User: How does this starting nanobody sit on its target, SH3 domain-binding glutamic acid-rich-like protein?

Target: MPIKVYYTSTASSSKLEGNQRKIDMILTAKKIEFEKLDVASSEENKKKMRELMGDDKAVAPQIFNDDQYCGNFEKFEEANESDTLKEFLKLE

Starting nanobody: QVQLVESGGGLVQAGGSLRLSCAASGFTARILAFHWYRQAPGKEREWVAAIDYKTGTTHYADSVKGRFTISRDNAKNTVYLQMNSLKPEDTAVYYCNVLTYSPRTGYDQYWGQGTQVTVSA

Expert: All structures and binding effects here are computed predictions, not experimental findings. Numbering runs sequentially along each chain, without an antibody scheme.

The nanobody covers two main target stretches, E51 to D55 and D67 to Y69. In CDR1, L32 rests against target G54 and D55, while CDR2's H59 hydrogen-bonds to target E51. Framework residues Y37, R45 and W47 gather around target Q68. In CDR3, L99 and Y107 lie against target M53 and Y69, Q109 hydrogen-bonds to the Y69 backbone, and D108 forms a salt bridge with target K75.

User: What does L99M do?

Expert: It replaces the leucine touching target M53 and Y69. Predicted binding is reduced, and no reliable pose emerges. Flexible methionine may fit here less well than a branched side chain.

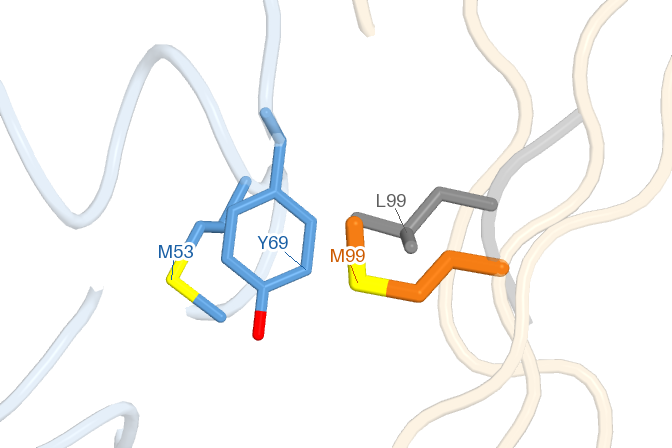
L99M near target M53 and Y69, with the old side chain gray, the new one orange and target residues blue. Each close-up shows one of several predicted models, with close polar atoms joined by dashes; the discussion ignores those that don't recur across predictions.

User: And L32F+A33T?

Expert: L32 contacts target G54 and D55, and A33 grazes target L52, M53 and G54. The predicted effect is strongly negative, leaving the placement uncertain. Both mutations add bulk, so crowding is plausible.

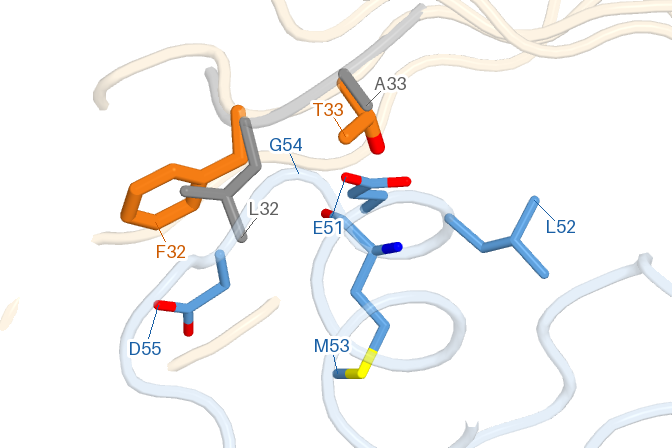
L32F+A33T overlaid on the parent pose, beside target E51 to D55.

User: What about L32G+L99I?

Expert: L32 meets target G54 and D55, and L99 meets target M53 and Y69. This design outperforms the start in silico and becomes the parent sequence. G32 only brushes the target, I99 lies against Y69, and binder R30 gains a salt bridge with D55 and a hydrogen bond to the G54 backbone. Removing bulk may let CDR1 settle closer, though neither mutation is tested alone.

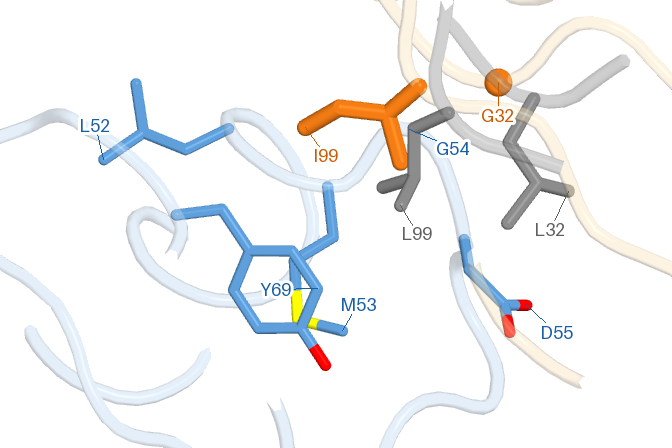
L32G+L99I with target M53, G54, D55 and Y69.

User: How does R30K+K54H+Y107T fare?

Expert: R30 holds target G54 and D55, and CDR2's K54 skims target D56. Y107 touches target M53 and Y69 and hydrogen-bonds to D55. Predicted binding is greatly reduced, with no dependable pose. Disturbing both partners of D55 could be responsible.

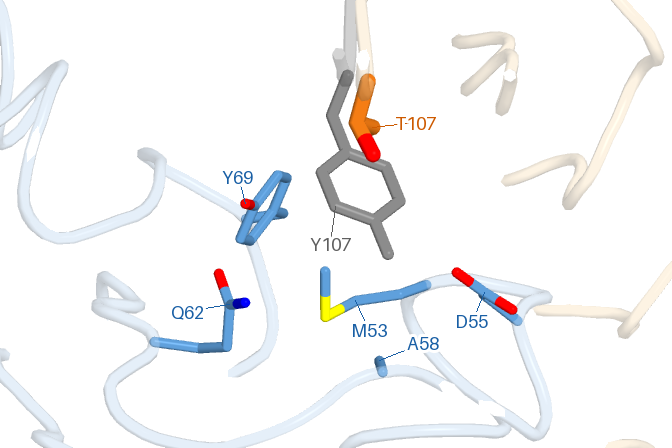
Y107T overlaid on the parent pose, near target M53, D55 and Y69.

User: And G32S+D52E+Q109I?

Expert: G32 lightly touches target M53 and G54, CDR2's D52 grazes target R50, E51 and G54, and Q109 bonds to the target's Y69 backbone. The design underperforms badly in silico and cannot be placed reliably. Isoleucine's side chain cannot hydrogen-bond, and the other mutations add bulk, so any of them could contribute.

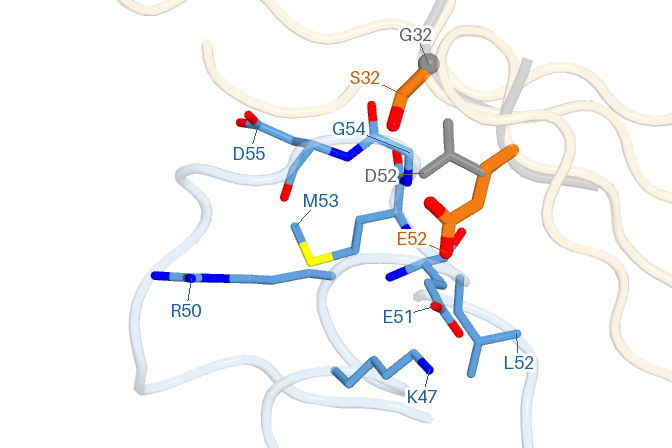
G32S+D52E overlaid on the parent pose, along target R50 to D55.

User: What happens with R30K+H35Y+K54R?

Expert: R30 engages target G54 and D55, CDR1's H35 hydrogen-bonds to the target's L52 backbone, and K54 lies near target D56. The predicted effect is strongly negative, and the pose is unresolved. Tyrosine may be too large, or lysine may fail to reproduce arginine's contacts.

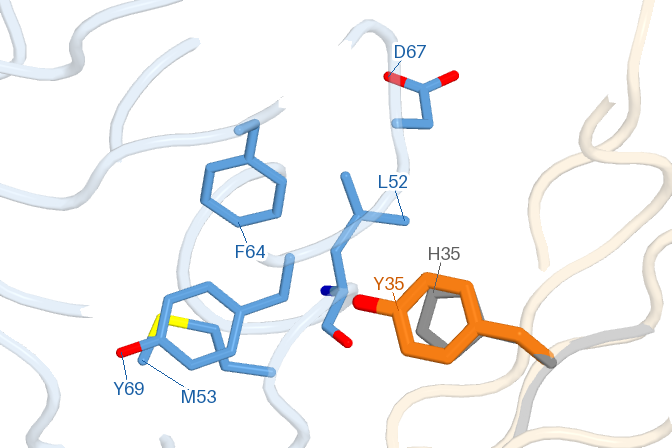
H35Y overlaid on the parent pose, near target L52, M53 and Y69.

User: What about R30L+D52I+Y107F?

Expert: R30 and Y107 both bond to target D55, while D52 sits loosely by target R50, E51 and G54. Predicted binding is sharply reduced, without a trustworthy pose. These hydrophobic replacements probably leave the charged D55 short of polar partners.

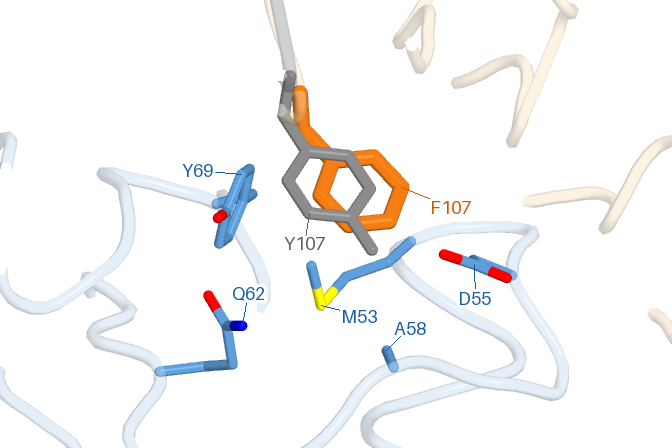
Y107F overlaid on the parent pose, beside target M53, D55 and Y69.

User: And G32Q+K54Q+I99T?

Expert: G32 brushes target M53 and G54, K54 skims target D56, and I99 rests on target Y69. In silico, this falls far below the parent sequence, and its contacts are uncertain. Glutamine could crowd position 32, and threonine offers Y69 less hydrophobic surface.

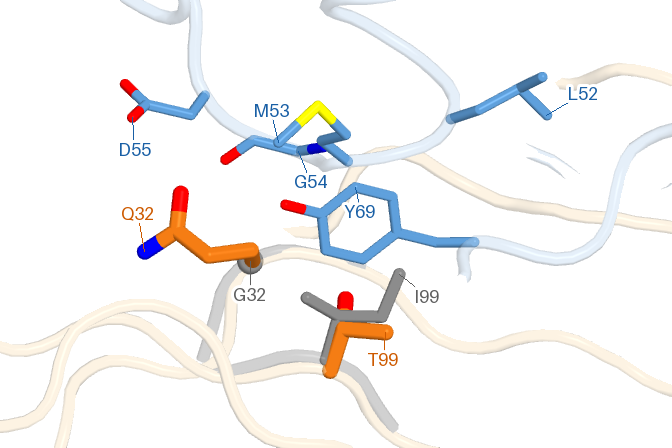
G32Q+I99T overlaid on the parent pose, with target M53, G54 and Y69.

User: What does Y107H do?

Expert: Y107 lies against target M53, D55 and Y69, hydrogen-bonding to D55. Predicted binding is essentially unchanged, so the parent sequence keeps tyrosine. H107 retains the M53 contact and D55 bond but loses Y69, while binder I99 picks up M53. A smaller ring that donates a hydrogen bond seems sufficient.

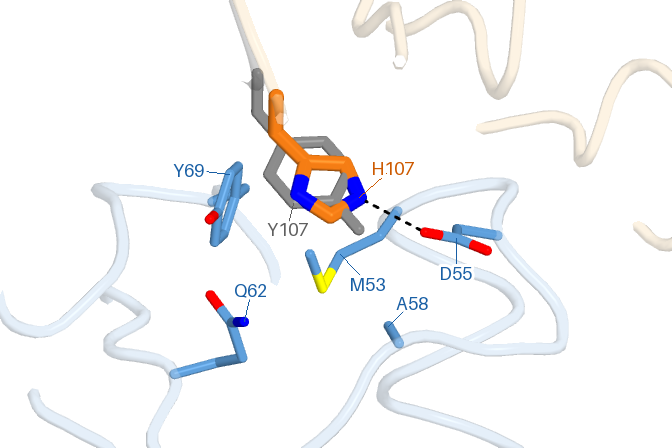
Y107H beside target M53, D55 and Y69.

User: How about G32A+I99P+Y107N?

Expert: G32 grazes target M53 and G54, I99 touches target Y69, and Y107 spans target M53, D55 and Y69. The predicted effect is large and negative, with no settled pose. Proline may distort CDR3, asparagine lacks a ring, and even alanine might crowd position 32.

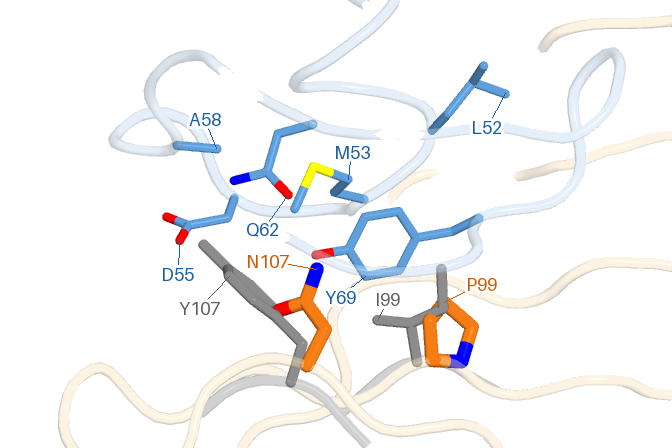
I99P+Y107N overlaid on the parent pose, near target M53, D55 and Y69.

User: And Y107F alone?

Expert: This removes just the hydroxyl from the tyrosine contacting target M53, D55 and Y69. Predicted binding is greatly reduced, and no reliable placement remains. Since histidine is tolerated, the hydrogen bond to D55 appears important, and a ring alone seems insufficient.

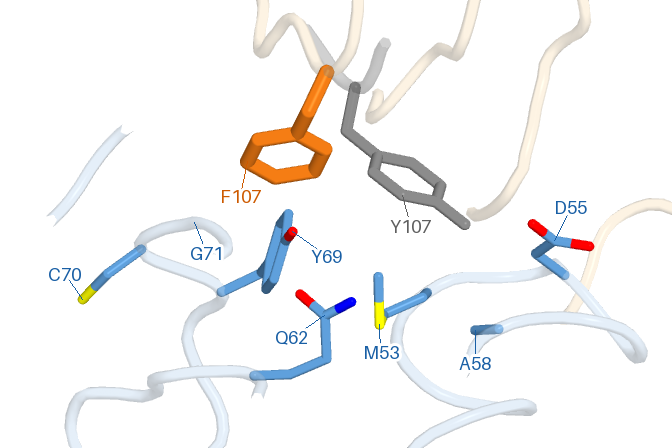
Y107F overlaid on the parent pose, among target M53, D55, Q62 and Y69.

User: What comes of R30N+H59E?

Expert: R30 bonds to target G54 and D55, and H59 to target E51. The design heavily underperforms in silico, with no clear pose. Asparagine cannot keep the salt bridge, and glutamate may repel E51, but their effects are not separated.

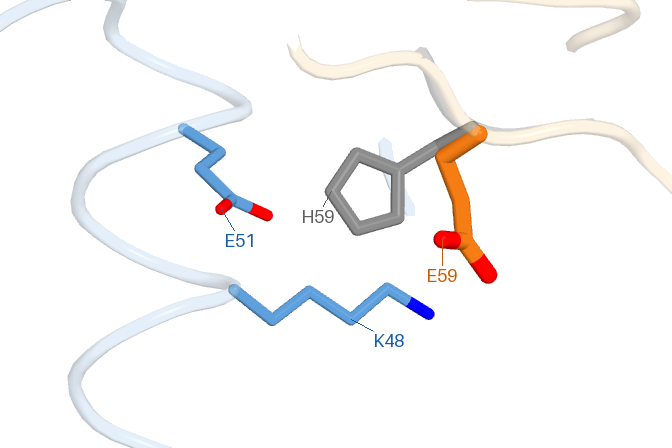
H59E overlaid on the parent pose, near target K48 and E51.

User: What about T57A?

Expert: T57, in CDR2, rests against target E51. Predicted binding is improved, and T57A joins the parent sequence. Alanine keeps that contact, and binder D52 now sits more firmly against E51. The smaller side chain may allow a closer fit.

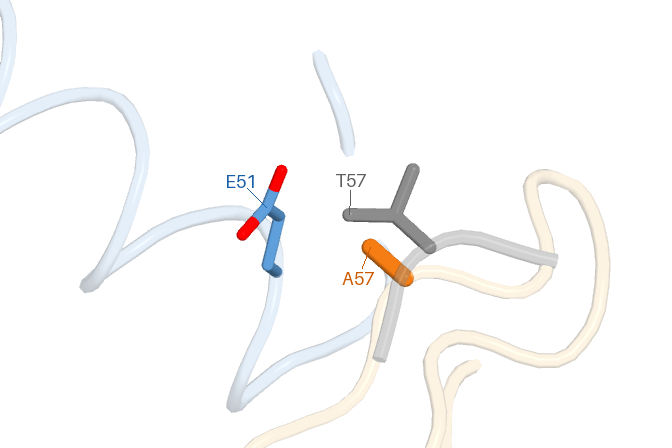
T57A beside target E51.

User: And Y53F+R104S+T105S?

Expert: Y53 in CDR2 and R104 and T105 in CDR3 make no consistent contact with the target. The predicted effect is positive, and all three mutations enter the parent sequence. Their replacements make no lasting contact either, so the contacts do not explain the gain.

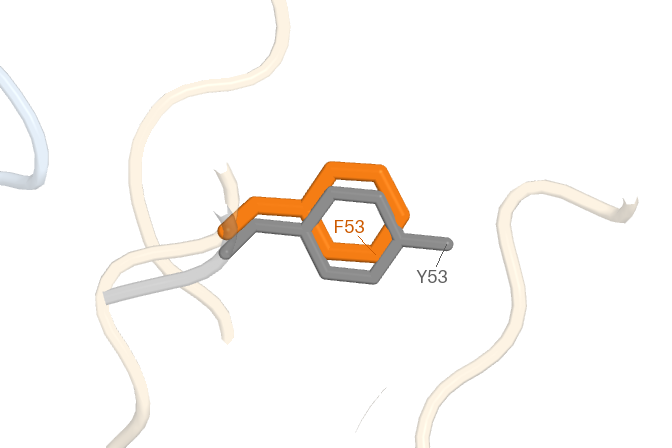
Y53F, with no target residue close enough to draw.

User: How does D52S+D108E fare?

Expert: D52 now lies against target E51 and G54, while D108 only grazes target K75. Predicted binding is about the same, and the parent sequence stays. S52 touches its neighbours more lightly and E108 has no persistent partner, suggesting that neither original contact is critical.

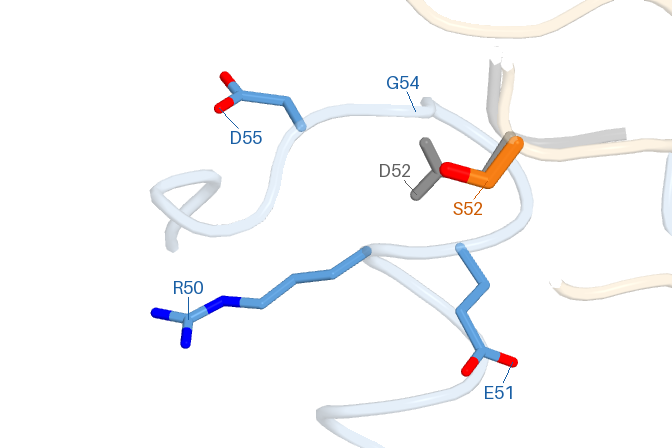
D52S near target R50, E51, G54 and D55.

User: And K54L+I99T?

Expert: K54 skims target D56, and I99 leans on target Y69. Predicted binding is much reduced, with the pose uncertain. Both designs containing I99T fare poorly, hinting at a need for hydrophobic bulk there, but both also change K54.

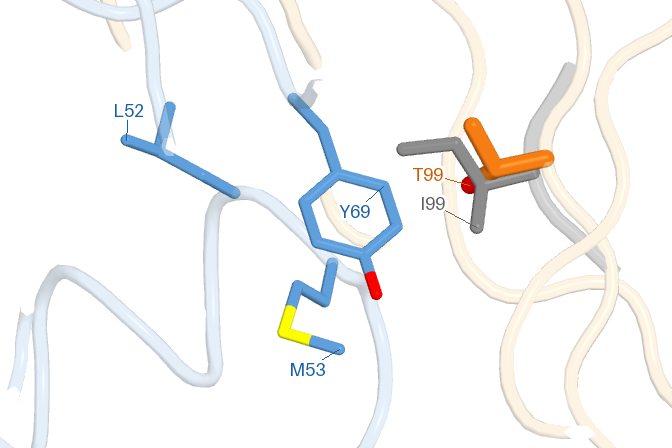
I99T overlaid on the parent pose, near target L52, M53 and Y69.

User: Which design is best overall?

Expert: The one carrying L32G+Y53F+T57A+L99I+R104S+T105S. It far outperforms the start in silico and has a confidently predicted interface.

Final nanobody: QVQLVESGGGLVQAGGSLRLSCAASGFTARIGAFHWYRQAPGKEREWVAAIDFKTGATHYADSVKGRFTISRDNAKNTVYLQMNSLKPEDTAVYYCNVITYSPSSGYDQYWGQGTQVTVSA

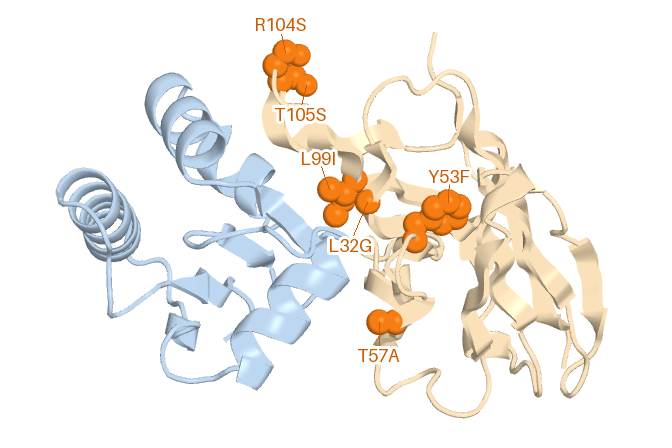
The whole final complex, with the target pale blue, the binder pale orange and side chains that differ from the start as orange spheres.

User: What does this target want from a binder?

Expert: The predictions favor polar partners for target D55: arginine at binder position 30, and a ring that donates a hydrogen bond, tyrosine or histidine, at 107. They also favor a branched hydrophobic residue at 99 against target Y69, and small residues at 32 and 57, although G32 and I99 are supported only as a pair.

The best design keeps hydrogen bonds from H35 and Q109 to the target backbone and from H59 to target E51, with A33 against target M53 and Y37 and W47 against target Q68.

The clearest things to avoid are phenylalanine at 107 and methionine at 99. Less certainly, because those mutations come in combinations, the predictions disfavor added bulk at 32, 33 or 35, threonine or proline at 99, replacing R30, and an acidic residue at 59 facing target E51.